# Nanobody variants against L-rhamnose mutarotase

Target, L-rhamnose mutarotase from Clostridia: MRVGFKLKLKNENVQEEYKKRHDQLWPEMLEVLDKAGIKNYSIWNSGQDLFGYYEVEDLDYSDRVQAESEIVAKWNVYMQDLLESRVDDDSNVFPVKEAMDLMFYKK

Starting nanobody, numbered sequentially rather than by an antibody scheme: QLQLVESGGGLVQAGGSMRLSCAASRNLIANYMGWHRQAPGKQRELVAKILGDVPQYADSVKGRFTISRDNTKNTVYLQMNSLKVEDTAVYYCAAALFNSDGPYWGQGTQVTVSS

Predicted complex (target, then binder):
């Protein structure tokens, strides 16, 4: 299964710090990604937009492994100062991944 | 699929204390959980939220309310101290998952603070 998602940086001034933190990704986060079955994971930036792509055989299992991980919790806290939080009537201060539709794939 | 069940509400005198509980049907340590409240005729407002073990509070409750979690029970608590009549509201548990549409809400529990 191929997954595309979108996030937004707080502003354009944090691009370099965002990349730096990922270049120094915690070894424990790499282990979580492996346990989740995530492969071919890449994140791309244009302006304030971040675009993620990864492949996984069981998305529900991957999402549960990540949701239950204390390491992912610490990573989400660590990263939230660089990401724009969604504000709505019901939940107003956290980053939100937006799912994207796959429009084309060449094997 | 995700269920949130609040408990612990009721009637309390001003200056008193009360603890609310929210049991989630699964472990949400990596996601936002928290409490919102809605007084009659008011908009729903954030009271407290927690991500991992890091809490945040609305200014109106800082120093009086404490949010905490017990990950072995998938439960988040709101300890409310020094209650005021203005704290009277329906309190809703909420969860926001990073990888899904949301947020998810409980049914709410009434907290009434009498003078």
């Amino acid at each position: 299964m191929r997954v595309g998602f979108k996030l937004k940086l707080k502003n354009e001034n944090v691009q370099e710090e965002y990349k730096k933190r990922h270049d120094q990704l915690w070894p424990e986060m790499l282990e979580v990604l492996d346990k989740a079955g995530i492969k071919n994971y890449s994140i791309w930036n244009s302006g304030q937009d971040l675009f993620g792509y990864y492949e996984v055989e069981d998305l529900d299992y991957s999402d549960r492994v990540q949701a239950e991980s204390e390491i992912v919790a610490k990573w989400n806290v660590y990263m939230q100062d660089l990401l724009e939080s969604r504000v709505d009537d019901d939940s107003n201060v956290f980053p939100v991944k937006e799912a994207m539709d796959l429009m084309f794939y060449k094997k | 699929q995700l269920q949130l069940v609040e408990s612990g509400g009721g009637l309390v005198q001003a200056g008193g204390s009360m603890r609310l509980s929210c049991a989630a049907s699964r472990n949400l340590i990596a996601n936002y959980m928290g409490w919102h409240r809605q007084a009659p005729g008011k908009q729903r407002e954030l009271v407290a939220k927690i991500l991992g073990d890091v809490p945040q509070y609305a200014d109106s409750v800082k120093g009086r309310f404490t949010i905490s979690r017990d990950n072995t029970k998938n439960t988040v608590y709101l300890q409310m101290n020094s209650l005021k009549v203005e704290d009277t509201a329906v309190y809703y548990c909420a969860a926001a998952l990073f990888n899904s549409d949301g947020p998810y809400w409980g049914q709410g529990t009434q907290v009434t603070v009498s003078s």

All structures and binding effects described here are predicted by computation, not measured.

## Round 1: G52D

The starting nanobody is the first template. Its Gly52, in CDR2, only grazes target Ala73. G52D is predicted to be strongly deleterious, and no reliable complex emerges. There may be too little room beside the target helix for a side chain.

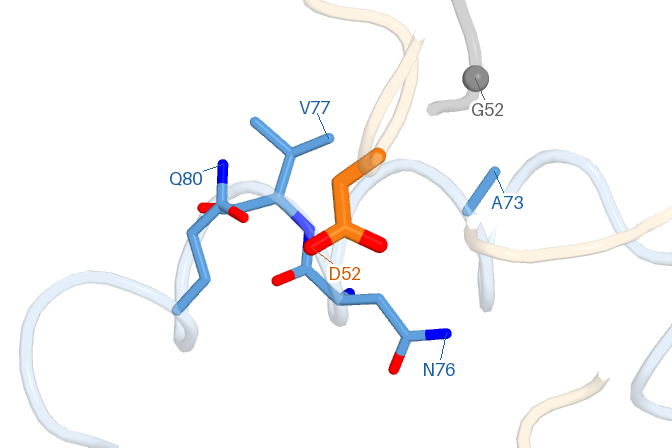
G52D overlaid on the template's pose near target Ala73 and Asn76, with the old residue gray, the new one orange and target residues blue. Only one of the repeated predictions is pictured each time, with dashes for its possible hydrogen bonds; the text counts only contacts that most of the models share.

## Round 2: R26Y/F98I

Arg26 in CDR1 sits near the like-charged target Arg64, while Phe98 in CDR3 rests against target Asn76. The pair is predicted to be neutral, so the template stays. Tyr26 lies against target Arg64 and Ile98 against target Gln66. Any relief of charge repulsion seems either small or offset by the other mutation.

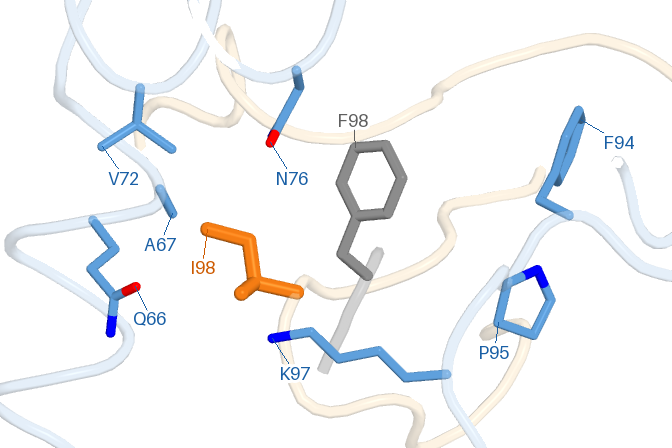
F98I with target Gln66, Ala67 and Asn76.

## Round 3: I29L/G52N

Ile29 in CDR1 shares a backbone hydrogen bond with target Ala67 and contacts target Glu68 and Ser69, while Gly52 brushes target Ala73. These mutations are predicted to be strongly deleterious. The binder cannot be placed with confidence. As in round 1, losing the glycine may be responsible, although Leu29 could contribute.

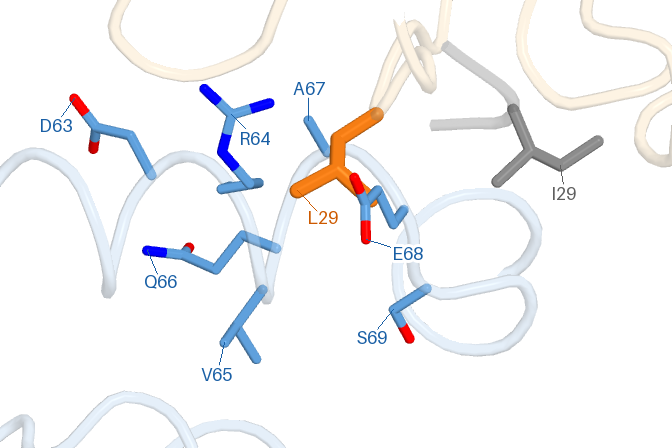
I29L overlaid on the template's pose beside target Ala67, Glu68 and Ser69.

## Round 4: Y32S/L51F

Tyr32 in CDR1 has no consistent partner, whereas Leu51 in CDR2 lies against target Asn76 and Val77. The predicted effect is severely deleterious, leaving the binding mode uncertain. Phenylalanine may crowd the helix, or serine may remove support from CDR1.

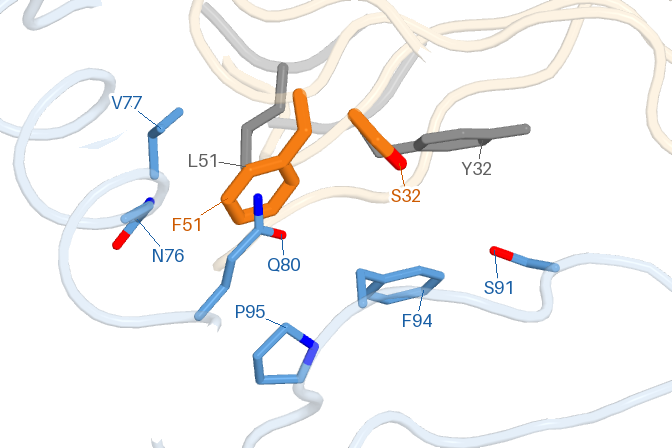
Y32S/L51F overlaid on the template's pose near target Asn76, Val77 and Phe94.

## Round 5: N31R/L51D

Asn31 in CDR1, which skims target Ala67, becomes arginine, and Leu51 becomes aspartate. This combination is predicted to be strongly deleterious and yields no dependable structure. A carboxylate plausibly suits the nonpolar target Val77 poorly, but its effect is not separated from that of Arg31.

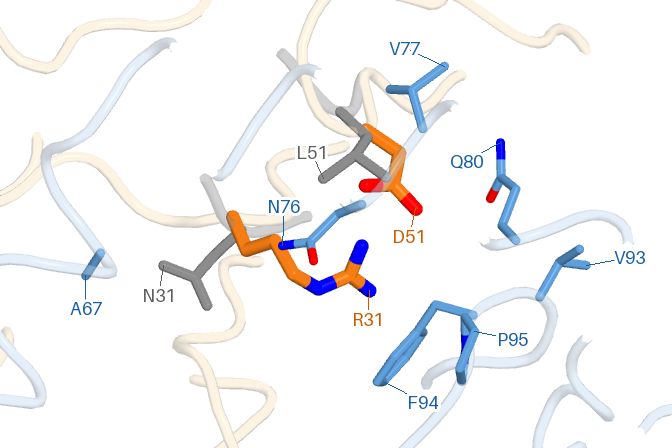
N31R/L51D overlaid on the template's pose near target Ala67, Asn76 and Val77.

## Round 6: N27F/L51Y

Aromatic rings replace Asn27 in CDR1, which contacts target Glu68, and Leu51. The result is predicted to be highly deleterious, with no well-defined complex. Every pair that changes Leu51 has so far fared badly, suggesting that leucine fits this helix surface, though a second mutation clouds each case.

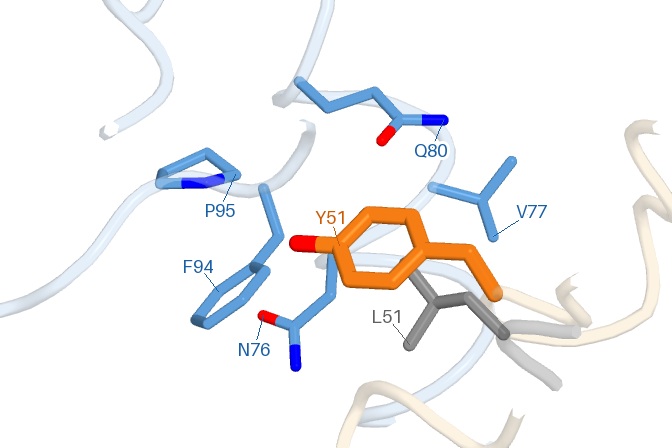
L51Y overlaid on the template's pose beside target Asn76, Val77 and Gln80.

## Round 7: N99R/D101P

In CDR3, Asn99 hydrogen-bonds to target Asp63, and Asp101 makes no lasting contact. The pair is predicted to be beneficial and becomes the template.

Arg99 forms a salt bridge with target Asp63, packs against target Val3, Phe5, Leu59 and Ala99, and shares a backbone hydrogen bond with target Lys97. The Pro101 backbone accepts a hydrogen bond from target Arg86. Arginine probably suits this site because its long side chain covers nonpolar surface while delivering a positive charge to the aspartate. This round alone cannot divide the credit.

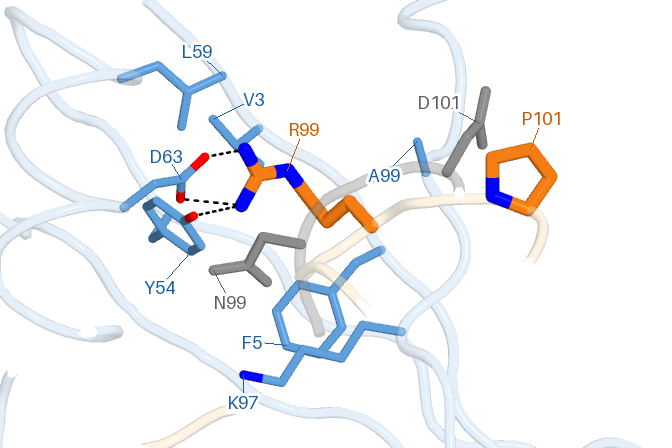
N99R/D101P with target Val3, Phe5, Leu59, Asp63 and Lys97.

## Round 8: Y32F

In the new template, Tyr32 hydrogen-bonds to target Gln80 and rests on target Phe94 and Pro95. Removing its hydroxyl is predicted to be neutral, and tyrosine is kept. Phe32 packs against the same residues without the hydrogen bond, which therefore appears dispensable.

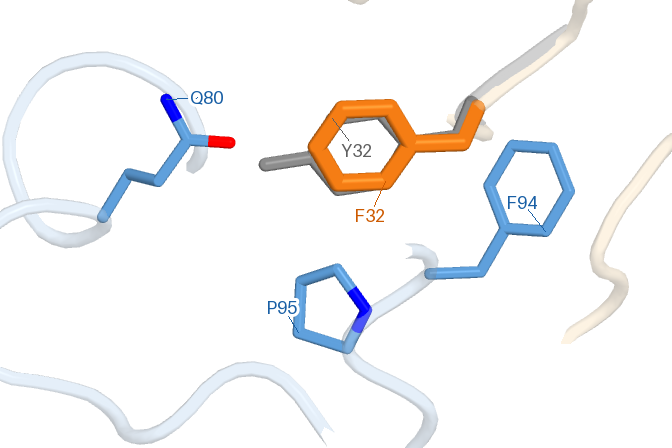
Y32F with target Gln80, Phe94 and Pro95.

## Round 9: A96Y/R99N

Ala96 in CDR3, touching target Phe94, becomes tyrosine, while Arg99, paired with target Asp63, returns to asparagine. Together they are predicted to be strongly deleterious. Tyr96 contacts target Val93 and Phe94, but Asn99 keeps only a hydrogen bond to Asp63. Binder Phe98 also loses its packing against target Gln66 and Ala67. Losing the arginine's contacts is the likelier cause.

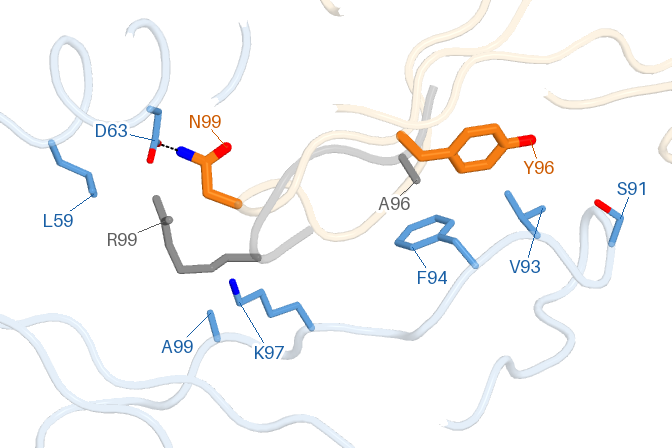
A96Y/R99N with target Asp63, Val93 and Phe94.

## Round 10: Y32V

Valine replaces the Tyr32 ring beside target Gln80, Phe94 and Pro95. The mutation is predicted to be neutral and is not carried forward. Val32 touches target Val93 and Phe94, and binder Pro101 loses its bond to target Arg86. A smaller nonpolar side chain seems sufficient here.

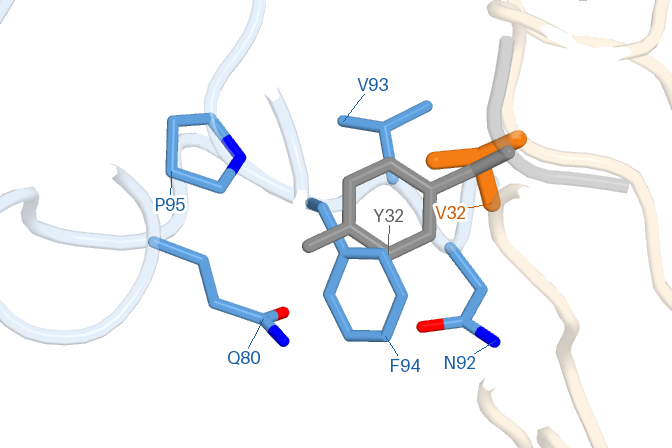
Y32V with target Gln80, Val93 and Phe94.

## Round 11: N31L/R99F

Asn31 lightly touches target Ala67, and Arg99 bridges to target Asp63. Making both hydrophobic is predicted to be severely deleterious. No trustworthy arrangement of the chains results. Phenylalanine cannot supply the salt bridge, which may explain the loss, though Leu31 could share the blame.

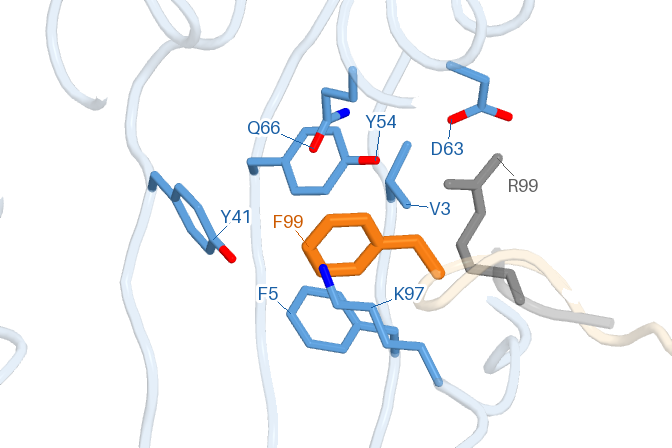
R99F overlaid on the template's pose near target Val3, Phe5 and Asp63.

## Round 12: I29H/S100N

Ile29 now lies along target Glu68, Ser69 and Glu70, while Ser100 in CDR3 grazes target Val96 and Lys97. The variant is predicted to be deleterious.

His29 keeps the backbone bond to target Ala67 and hydrogen-bonds to Glu70, but no longer packs against Glu68 or Ser69. Asn100 finds no stable partner. Binder Asp53 ends up near the like-charged Glu70, Arg99 loses its contacts with target Lys97 and Ala99, and Pro101 loses target Arg86. These scattered costs probably outweigh the new hydrogen bond.

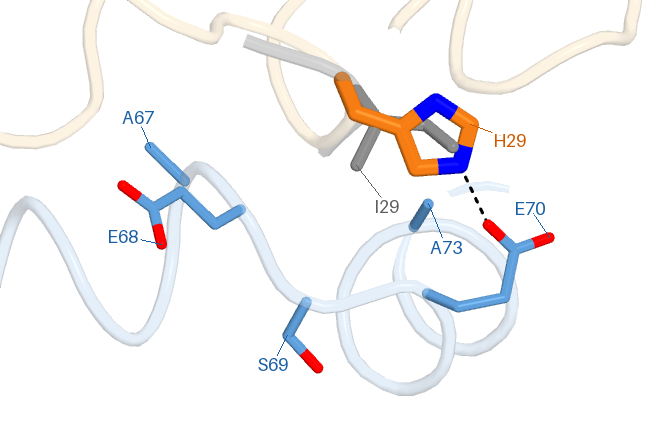
I29H with target Ala67, Glu68, Ser69 and Glu70.

## Round 13: R26Q/L51M

Arg26 makes only glancing contact with target Arg64 and Ala67, and Leu51 sits on target Asn76 and Val77. A deleterious effect is predicted. Gln26 has no consistent contact, Met51 adds target Ala73 to leucine's partners, and Pro101 loses its bond to target Arg86. That bond also disappears in neutral round 10, so the contacts do not readily explain the result.

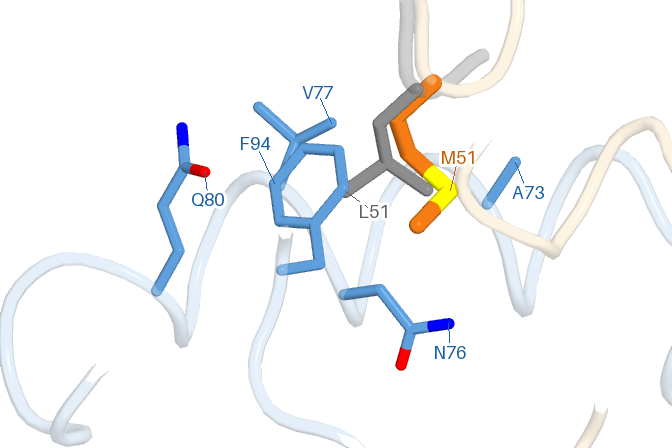
L51M with target Ala73, Asn76 and Val77.

## Round 14: F98P

Phe98 lies against target Gln66 and Ala67. Proline here is predicted to be beneficial and joins the template. Pro98 merely brushes target Asp63 and Lys97, and the bond from Pro101 to target Arg86 is lost, so added contact does not explain the gain. Proline may instead hold CDR3 in a shape that presents Arg99 well.

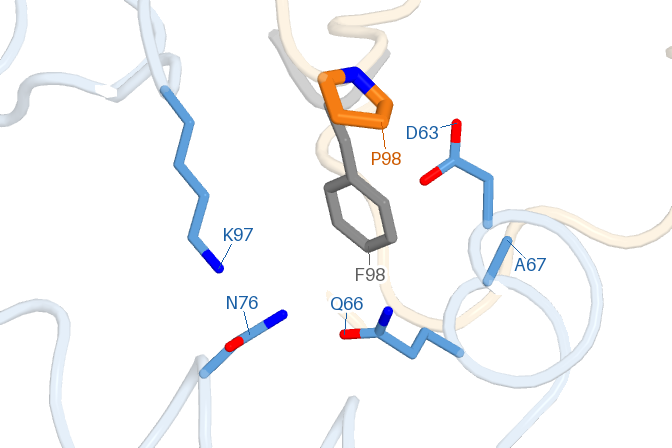
F98P with target Asp63, Gln66, Ala67 and Lys97.

## Round 15: N27H/G102R

Asn27 contacts target Glu68, while Gly102 in CDR3 has no regular partner. The pair is predicted to be deleterious. His27 still touches Glu68 and Arg102 gains no steady contact, so the interface offers no clear explanation. The loop may need glycine's backbone freedom.

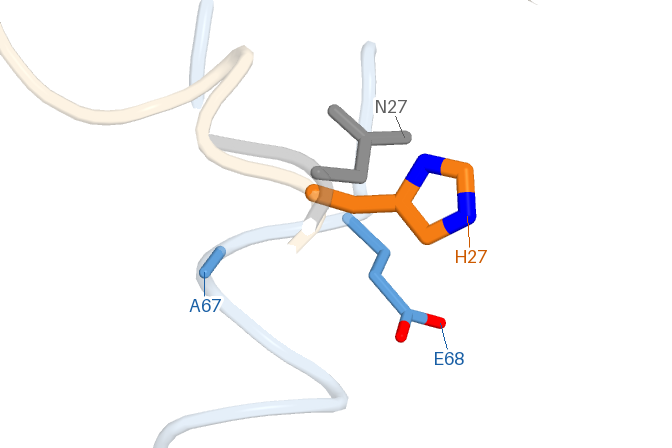
N27H with target Ala67 and Glu68.

## Round 16: A96Y/L97I

In CDR3, Ala96 contacts target Phe94 and Leu97 skims target Val96. These mutations are predicted to be beneficial, and both enter the template.

Tyr96 and Ile97 keep the same partners. Elsewhere, framework Leu46 gains contact with target Asn92, and Arg99 trades a hydrogen bond to target Tyr54, present in the preceding template, for renewed packing against target Val3 and Phe5. The larger ring may fit Phe94 better and resettle the interface, but neither mutation is tested alone.

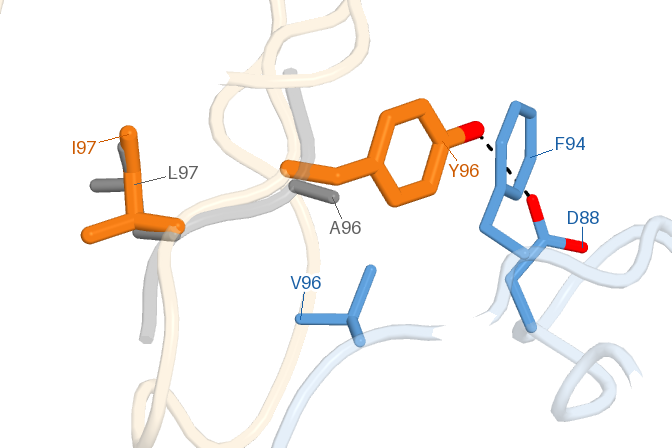
A96Y/L97I with target Asp88, Phe94 and Val96.

## Round 17: A30K/R99Q

Ala30 in CDR1 nestles among target Ala67, Val72 and Ala73, its backbone hydrogen-bonded to target Ala67 and Asn76. Arg99 pairs with target Asp63. Replacing both is predicted to be strongly deleterious, and the complex is poorly defined. Lysine may be too large for alanine's niche, and glutamine lacks arginine's charge.

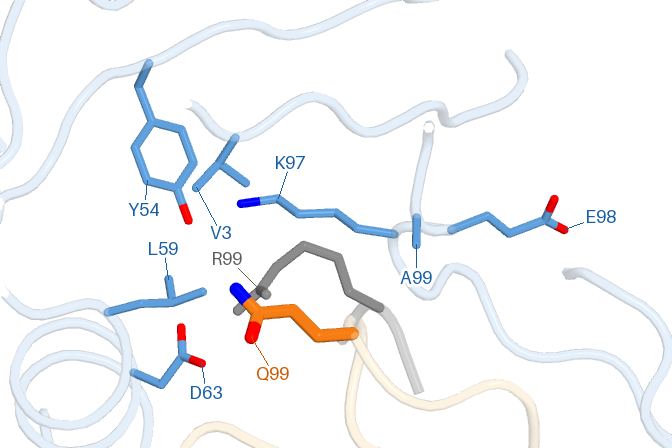
R99Q overlaid on the template's pose near target Leu59, Asp63 and Lys97.

## Round 18: I29E/R99Y

Glutamate replaces Ile29 beside target Glu68 and Glu70, and tyrosine replaces Arg99 beside target Asp63. The prediction is highly deleterious, without a reliable binding mode. Repulsion among the glutamates and loss of the salt bridge are both plausible causes.

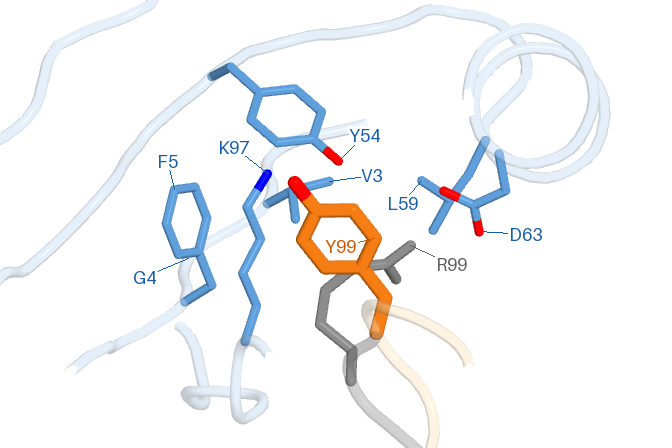
R99Y overlaid on the template's pose near target Val3, Phe5 and Asp63.

## Round 19: R99N

Only Arg99 changes, with its salt bridge to target Asp63 and its surrounding nonpolar contacts. The reversion is predicted to be strongly deleterious. Asn99 retains just the packing against target Ala99. This isolates the importance of arginine, probably a matter of both reach and charge, and suggests that R99N drives the loss in round 9.

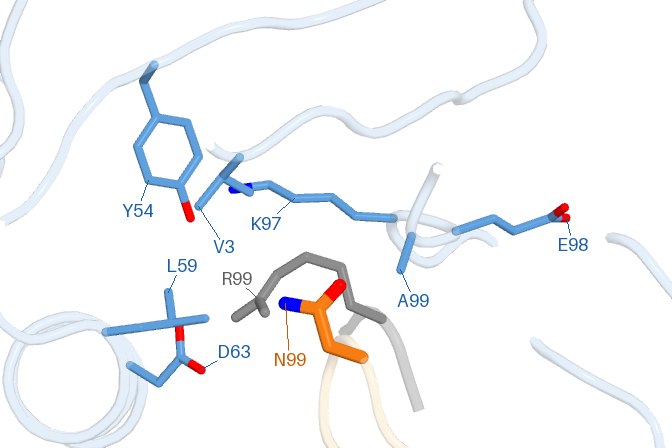
R99N with target Leu59, Asp63, Lys97 and Ala99.

## The final template: A96Y/L97I/F98P/N99R/D101P

The best design comes from round 16: QLQLVESGGGLVQAGGSMRLSCAASRNLIANYMGWHRQAPGKQRELVAKILGDVPQYADSVKGRFTISRDNTKNTVYLQMNSLKVEDTAVYYCAAYIPRSPGPYWGQGTQVTVSS

It is predicted to bind far better than the starting nanobody, and its interface is modelled with confidence.

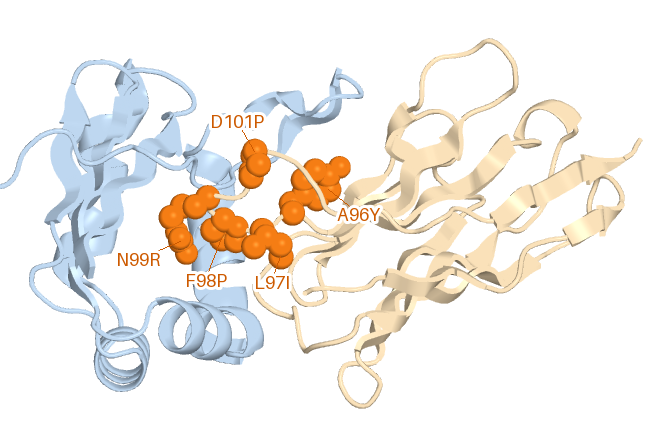
The whole final complex, with the target pale blue, the binder pale orange and side chains that differ from the start as orange spheres.

## What this target wants from a binder

The predictions most clearly favor arginine at binder position 99, where it can pair with target Asp63 and cover the nearby nonpolar residues. They also favor proline at 98 and the combination of Tyr96, against target Phe94, with Ile97. Pro101 is retained, but its own contribution is unknown.

Along the target helices, the favored designs keep nonpolar Ile29, small Ala30, Leu51 and Gly52, although only the glycine is tested alone. Position 32 accepts tyrosine, phenylalanine or valine. In the final model, binder His36, Arg44 and Gln56 add polar contacts with target Asn92, Asp90 and Gln80, respectively, but none is varied.

The predictions argue against replacing Arg99 or adding a side chain at 52. Less certainly, because the evidence comes from paired mutations, they disfavor aromatic or acidic residues at 51, bulk at 30, and negative charge at 29.